Side-chain recognition between a nanobody and a bacterial methyltransferase

The target was a methyltransferase from Gammaproteobacteria, possibly a single domain of it: NPTTLYDVGGNTGKWALRCCKYNENIAVTLLDLPQQIILAKENIANAGFSARIDFHAVDMLSDASLPGEADIWWMSQFLDCFSPEQIISILSKIASVMKPGAKLCIMELFWDAQRFEATSFSLNASSLYFTCMANGNSRFYSAEKFYEYLNKAGFQVAERHDNLGVGHTLLICQKK

The starting binder was this nanobody, numbered sequentially along the chain: EVQLVESGGGLVQAGGSLRLSCVASGITFLSFLMAWYRQPPGNERDWVATILLDSTFYADSVKGRFTVSRDNAKNTLYLQMNSLEPEDTATYYCWDLLRSIWGQGTLVTVSS

Folding the sequences together gives this model.
Amino acid sequence: NPTTLYDVGGNTGKWALRCCKYNENIAVTLLDLPQQIILAKENIANAGFSARIDFHAVDMLSDASLPGEADIWWMSQFLDCFSPEQIISILSKIASVMKPGAKLCIMELFWDAQRFEATSFSLNASSLYFTCMANGNSRFYSAEKFYEYLNKAGFQVAERHDNLGVGHTLLICQKK
Amino acid sequence: EVQLVESGGGLVQAGGSLRLSCVASGITFLSFLMAWYRQPPGNERDWVATILLDSTFYADSVKGRFTVSRDNAKNTLYLQMNSLEPEDTATYYCWDLLRSIWGQGTLVTVSS
Repeated sequence: NPTTLYDVGGNTGKWALRCCKYNENIAVTLLDLPQQIILAKENIANAGFSARIDFHAVDMLSDASLPGEADIWWMSQFLDCFSPEQIISILSKIASVMKPGAKLCIMELFWDAQRFEATSFSLNASSLYFTCMANGNSRFYSAEKFYEYLNKAGFQVAERHDNLGVGHTLLICQKK
Repeated sequence: EVQLVESGGGLVQAGGSLRLSCVASGITFLSFLMAWYRQPPGNERDWVATILLDSTFYADSVKGRFTVSRDNAKNTLYLQMNSLEPEDTATYYCWDLLRSIWGQGTLVTVSS
């Protein structure tokens, strides 16, 4: 039973490499912008894993079609780079190709999922800073808003796991 | 059919140690994302520890005392529990987040 995984926004390929090293039966496809895929291919080749990882160059905001074969769609700190409307668009695109039974796994820092008020305040303040100072779209979202975006795009949250690492939350989502 | 079976629970005095095992059957390999939870008597399930690939994460109440690990050749997840306190008394469950399945639980009782 090979598990097929799409590493969405897989960047330099570090996550994809870790998945492949975990088990020989995991098949990974890294989805990212063409420039990022060039760097990821280089890193993966240097690690000796070129035969294990496939690549799909895509701009998730474009009209380009996505492959839909994966059992797991992994999105770690990817969606926080986009506006709410862009997030819904990306999620809708994934929902349109995702096969029945597949899981969408979203790993994010959510300010309303922190154990302490000071941490929640710091994430909100950092979001304002990034919105004002960086590119206008990067921010730390609330889990409540992500539930709203997921629902609009046709997903439901099946499992939630808080307190990973420095306060990350993992949402395991399925199509409705 | 995929099943998770915990074992290794029992009665132990405060300050003692136990190692819990969670054996997975009906699979070819453990999910790369698995967790331990515990349910104290009369309470909700609380998160204990998570293993994501080779990274491990722990609740503050158990950090430094508990260690999660796995042996993929045996399809087994482990929880090593040291310096046990009466507050650690609970039924301990392993959870496969990617397959959305829970084990049946193993009871740990820590006497003072």

All structures and changes in binding described here were computed predictions, and none was measured in the laboratory.

With Ser100Tyr in CDR3, the nanobody was predicted to bind less readily than the starting design, which remained the template. Serine had hydrogen-bonded to target Lys103 and rested against target Glu159. Tyrosine lay against target Ala158 and Glu159 but made no such bond, and the backbone of binder Leu98 also let go of the lysine. In this pose, added packing apparently did not repay the lost hydrogen bonds.

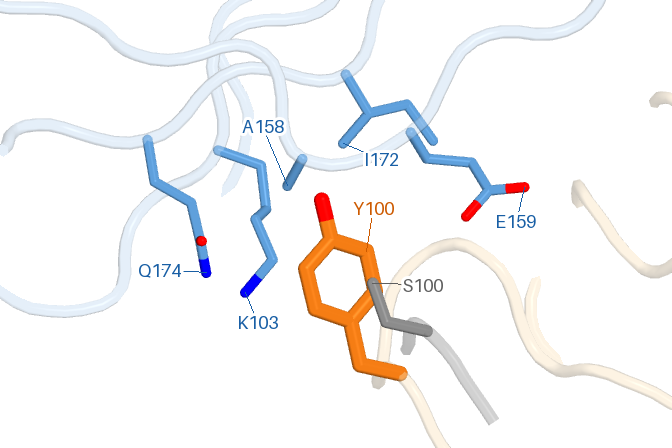
Ser100Tyr beside target Lys103, Ala158 and Glu159, with the old side chain gray, the new one orange and target residues blue. Each close-up shows one of several predicted models, with close polar atoms joined by dashes; the description keeps to bonds found in a majority of the models.

Predicted binding for the CDR1 mutant Ser31Asn/Phe32Ile was worse than the template's. Binder Phe32 had occupied a hydrophobic patch formed by target Leu5, Trp15, Tyr22, Ile72 and Trp74, whereas isoleucine reached only target Ile26 and Ile72. Backbone hydrogen bonds from binder positions 30 and 31 to target Tyr22 also disappeared. Either mutation could have contributed.

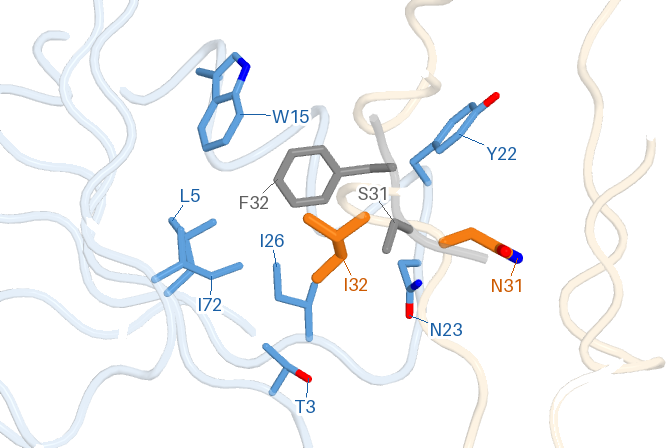
Ser31Asn and Phe32Ile near target Trp15, Tyr22, Asn23, Ile26 and Ile72.

What Leu33Gly did was sharply reduce predicted binding. This CDR1 leucine had touched target Leu170, and without it the binder could not be placed reliably. Glycine removed a hydrophobic side chain and may also have loosened the loop carrying binder Phe32.

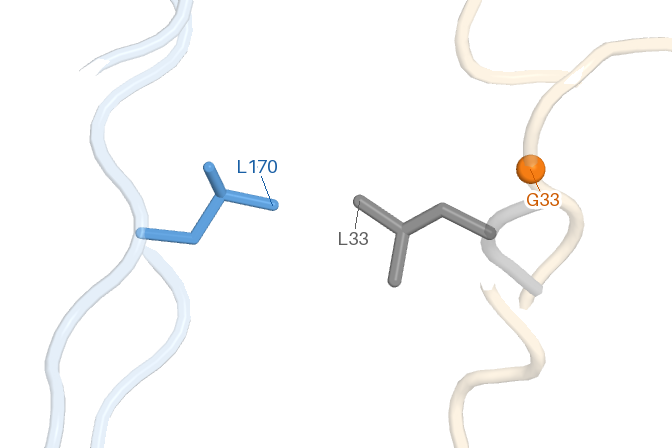
Leu33Gly opposite target Leu170.

Introduced into the template, Thr50Gln in CDR2 and Trp95His in CDR3 produced a loss in modelled binding. Glutamine kept threonine's hydrogen bond to target His161 but not its packing against target His161 and Leu164. Histidine stayed against target Glu159 and added a hydrogen bond to it, while binder Trp47 lost its bond to target His161. The new polar contact seemed too little to offset a poorer fit nearby.

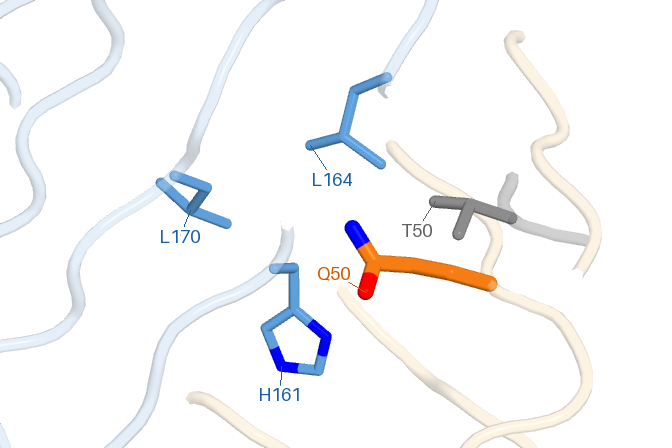
Thr50Gln with target His161, Leu164 and Leu170.

The computed affinity of the CDR2 mutant Asp54Trp/Phe57Asp declined steeply relative to the template, and no dependable complex emerged. Binder Asp54 had formed a salt bridge with target Arg18, and binder Phe57 had covered target Leu164 and Gly165. The pair removed a matched charge at one site and put a carboxylate by a nonpolar surface at the other, either of which might have been costly.

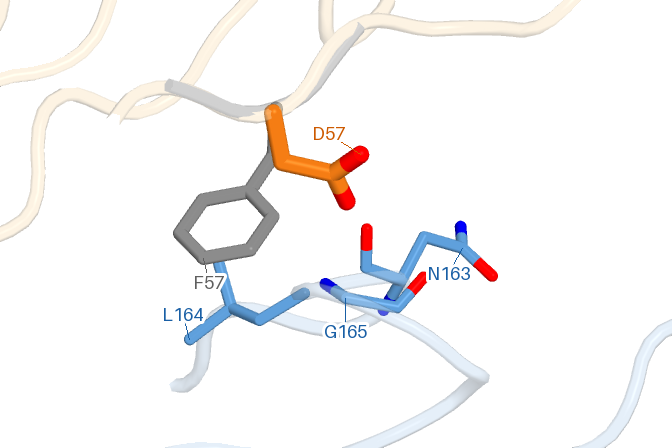
Phe57Asp, laid onto the template's pose, near target Asn163, Leu164 and Gly165.

The prediction for Phe29Gln in CDR1 with Leu52Asp in CDR2 was a large loss of binding. The phenylalanine had leaned on target Thr3, Asn23 and Ile26, and the leucine on target Trp15. The mutant had no well-defined placement, plausibly because both hydrophobic contacts had been handed to side chains that prefer water.

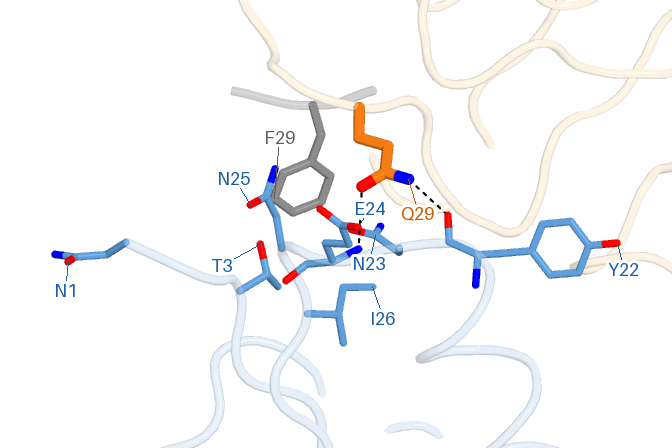
Phe29Gln near target Thr3, Asn23 and Ile26.

Carrying Phe32Tyr and Phe57Tyr, the binder was expected to engage the target far less readily. Each ring gained only a hydroxyl, yet the pose became uncertain. Binder position 32 lay among target Leu5, Trp15, Ile72 and Trp74, where a hydroxyl might have been buried without a partner, although this mutant did not separate the two mutations.

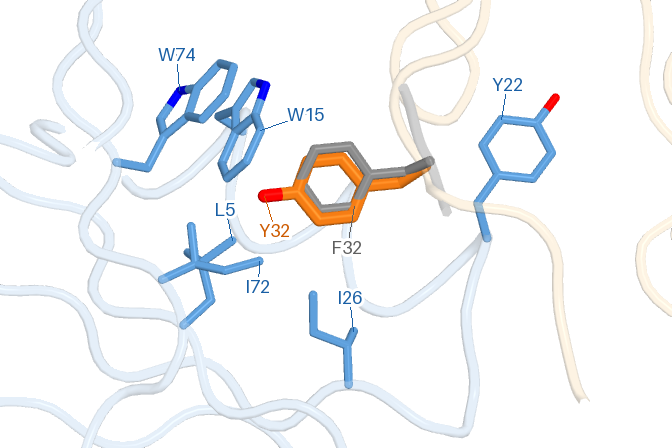
Phe32Tyr among target Leu5, Trp15, Tyr22, Ile72 and Trp74.

For Leu30Ile with Phe32Leu, modelled binding was far worse than the template's. The binder shifted, and its positions 30 and 31 lost their backbone hydrogen bonds to target Tyr22. The new Leu32 met target Thr3, Ile26 and Ile72 but neither tryptophan of the patch. Keeping these CDR1 side chains hydrophobic was apparently not enough when their shapes changed.

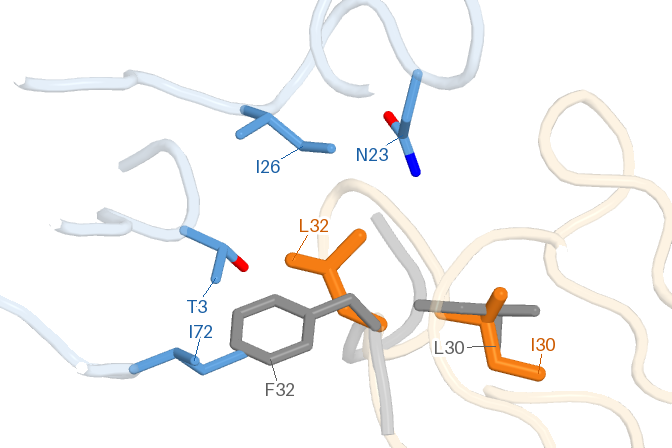
Leu30Ile and Phe32Leu near target Thr3, Asn23, Ile26 and Ile72, with the old binder laid onto the new pose.

The effect of Leu98Asn in CDR3 was to boost predicted binding. Leucine had bonded to target Lys103 through its backbone, whereas asparagine lay against target Thr3 and hydrogen-bonded to it, as suits a small amide. The pose shifted: binder Phe32 gained target Ile26, framework Tyr37 bonded to target Glu159, and framework Trp47 reached target Leu164. These gains presumably outweighed some lost CDR1 contacts, and the mutant became the template.

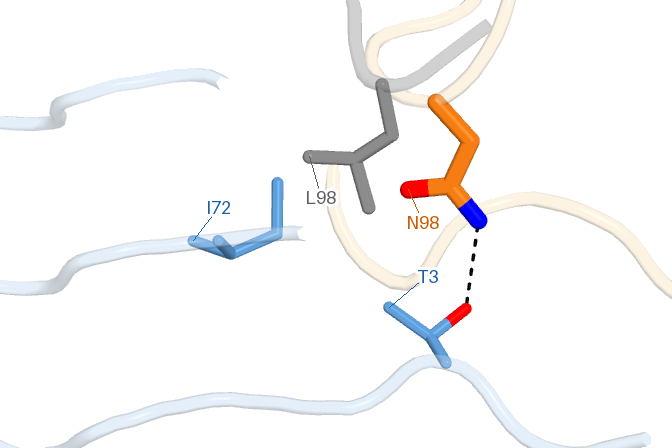
Leu98Asn beside target Thr3 and Ile72, with the old binder laid onto the new pose.

Added to this template, Leu52Ile and Ser100Tyr produced a gain in computed binding, and both were kept. Isoleucine touched target Trp15 and Trp74 just as leucine had, while binder Phe32 and Leu33 picked up contact with target Trp74. Tyrosine traded serine's bond to target Lys103 for packing along target Lys103, Ala158 and Glu159, plus a hydrogen bond to that glutamate. Ser100Tyr alone had been unfavorable earlier, so the shifted pose or the accompanying isoleucine probably made the difference.

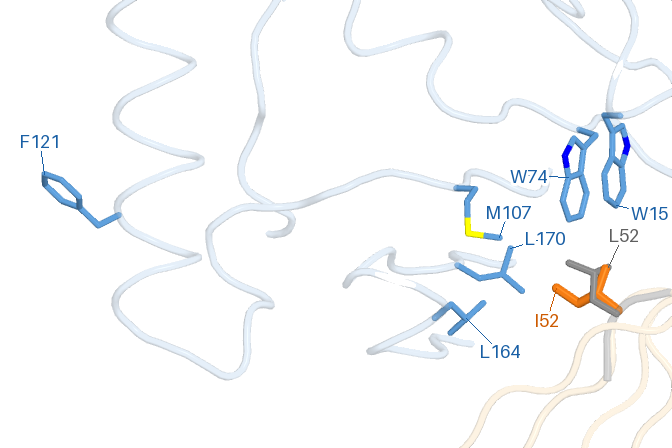
Leu52Ile near target Trp15, Trp74 and Met107.

Modelled affinity of the Phe32Gly mutant fell far below that of the new template. The ring had spanned target Leu5, Ile26, Ile72 and Trp74, and its removal left no trustworthy pose. As a single mutation, this pointed to binder Phe32 as an anchor, though glycine's flexibility may have added to the damage.

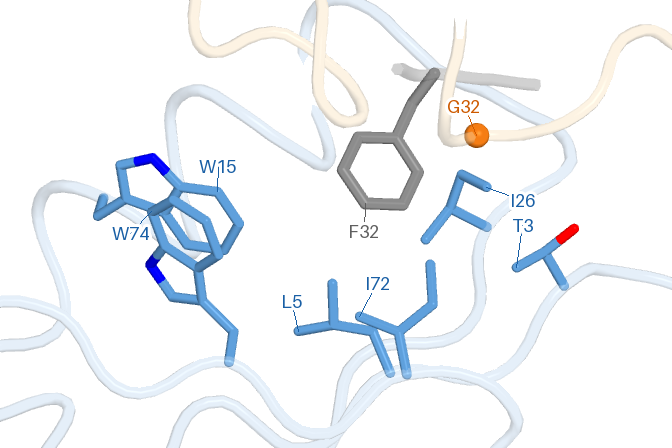
Phe32Gly among target Leu5, Ile26, Ile72 and Trp74.

The computed verdict on Phe57Val was a large loss of binding, with the binder's position left unresolved. Phenylalanine had rested on target Leu164. Valine, though also hydrophobic, is short and branched, and probably could not cover that surface as a ring did.

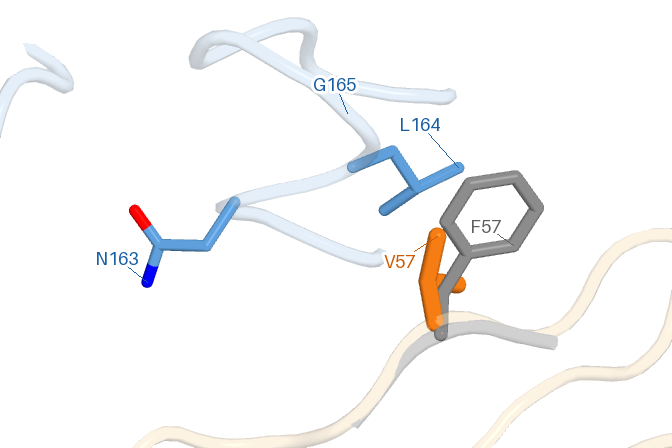
Phe57Val, laid onto the template's pose, beside target Asn163, Leu164 and Gly165.

Given Ala35Leu and Asp54Gly, the nanobody was predicted to bind much less readily, and it found no convincing pose. Ala35 in CDR1 had only grazed target His161, while binder Asp54 had paired with target Arg18. Crowding by leucine, loss of the salt bridge and a looser CDR2 were all possible causes.

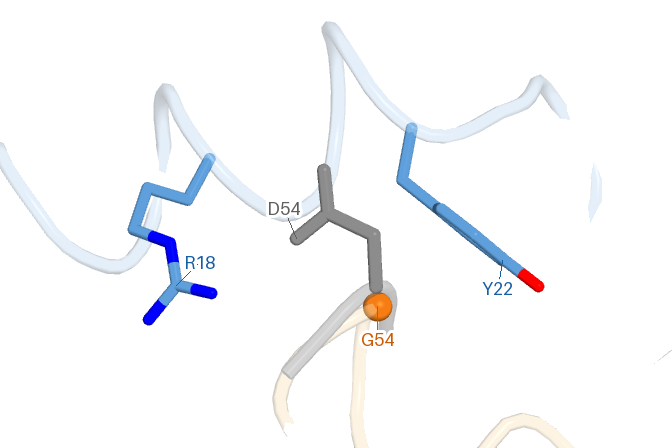
Asp54Gly, laid onto the template's pose, near target Arg18 and Tyr22.

Expected binding for the CDR3 mutant Leu97Gln/Asn98Gln was much poorer than the template's, and the complex could not be modelled with confidence. Binder Leu97 had nestled among target Ile72, Lys103, Cys105 and Ile172, a largely nonpolar site likely to disfavor an amide. The extra methylene at binder position 98 may also have spoiled the hydrogen bond to target Thr3.

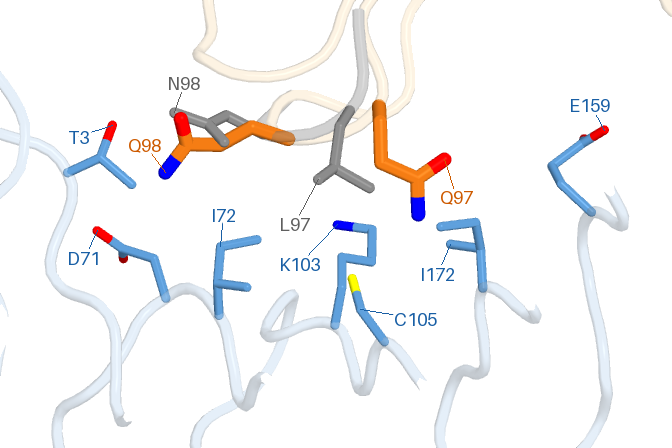
Leu97Gln and Asn98Gln, laid onto the template's pose, near target Thr3, Ile72, Lys103, Cys105 and Ile172.

What Phe57Tyr and Arg99Asn did together was strengthen predicted binding, and both entered the template. Tyrosine kept the contact with target Leu164 and extended it to Gly165. Neither residue at CDR3 position 99 held a steady target contact, and binder Trp95 and Asn98 lost some packing, so the contacts did not fully explain the gain. The tolerance of tyrosine here suggested that Phe32Tyr had been the liability in the earlier double tyrosine mutant.

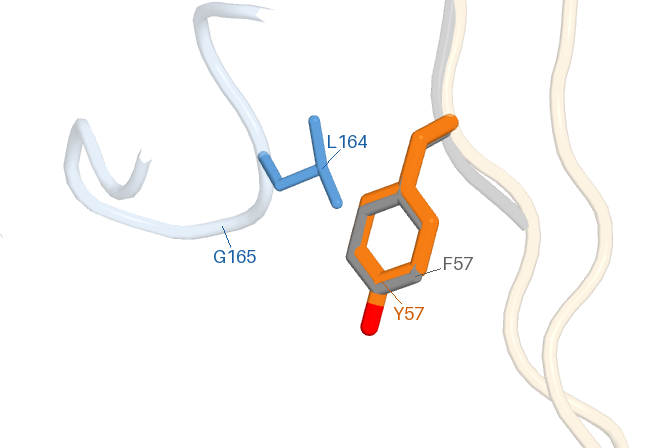
Phe57Tyr beside target Leu164 and Gly165.

Placed in that template, Ile52Leu and Tyr100Pro brought a loss in predicted binding. The restored leucine still met target Trp15 and Trp74. Proline, however, touched only target Lys103, giving up target Ala158 and Glu159, and binder Trp102 also parted from that glutamate. The contacts implicated proline more than leucine, without isolating it.

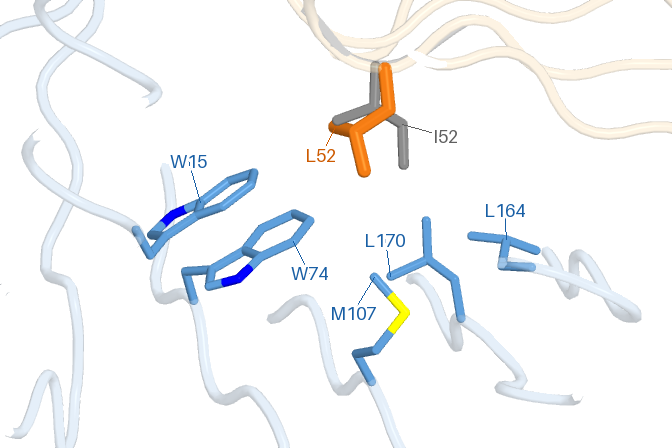
Ile52Leu near target Trp15, Trp74 and Met107.

The computed affinity of the Phe32Leu mutant dropped sharply relative to the template. Leucine retained target Ile26 and Ile72 but no longer reached target Leu5 or Trp74. With no second mutation involved, the result suggested that this patch needed the breadth of a phenyl ring.

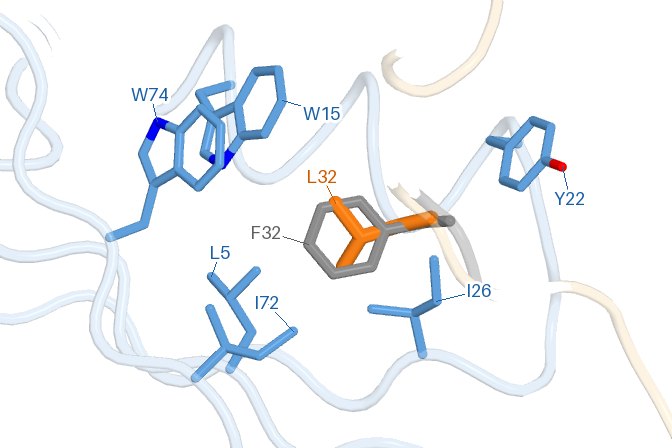
Phe32Leu among target Leu5, Ile26, Ile72 and Trp74.

The prediction for Thr50Lys with Tyr57Ile was a heavy loss of binding, with no reliable arrangement of the two proteins. Threonine had fitted against target His161 and hydrogen-bonded to it, where a long, charged lysine may have lacked room. Isoleucine, like valine before it, offered no ring to lay over target Leu164 and Gly165.

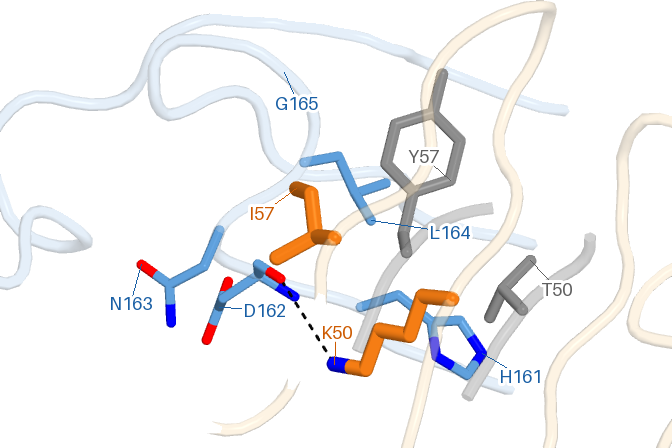
Thr50Lys and Tyr57Ile near target His161, Leu164 and Gly165.

The best design overall carried Leu52Ile, Phe57Tyr, Leu98Asn, Arg99Asn and Ser100Tyr. Its interface was modelled with confidence, and its predicted binding was far better than that of the starting nanobody.

Its sequence was: EVQLVESGGGLVQAGGSLRLSCVASGITFLSFLMAWYRQPPGNERDWVATIILDSTYYADSVKGRFTVSRDNAKNTLYLQMNSLEPEDTATYYCWDLNNYIWGQGTLVTVSS

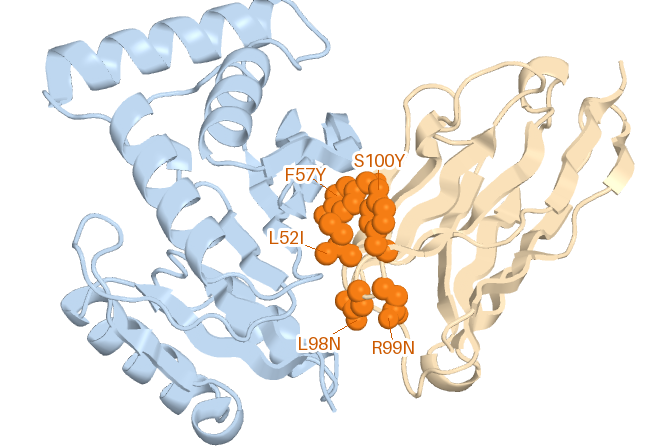
The whole final complex, with the target pale blue, the binder pale orange and the side chains that differ from the start as orange spheres.

The predictions favored a binder that covered the target's hydrophobic surface with closely fitting side chains. The clearest preference was phenylalanine at binder position 32, against target Leu5, Ile26, Ile72 and Trp74, with leucine beside it at 33. Binder position 57 called for an aromatic ring over target Leu164. The best design also placed aliphatic side chains at 52, against target Trp15 and Trp74, and at 97, against target Ile72, Cys105 and Ile172, although neither position was varied alone.

Around this core, the predictions favored well-placed polar groups: binder Thr50 at target His161, binder Asn98 at target Thr3 and, in the shifted pose alongside Ile52, binder Tyr100 at target Glu159. Binder Asp54 was also retained, though it ended against target Tyr22 rather than paired with Arg18. The changes to avoid, as modelled, were smaller side chains at binder positions 32 and 33 and loss of the ring at 57. On the weaker evidence of double mutants, so were polar groups at 29, 32, 52 or 97, long side chains at 50, and proline at 100.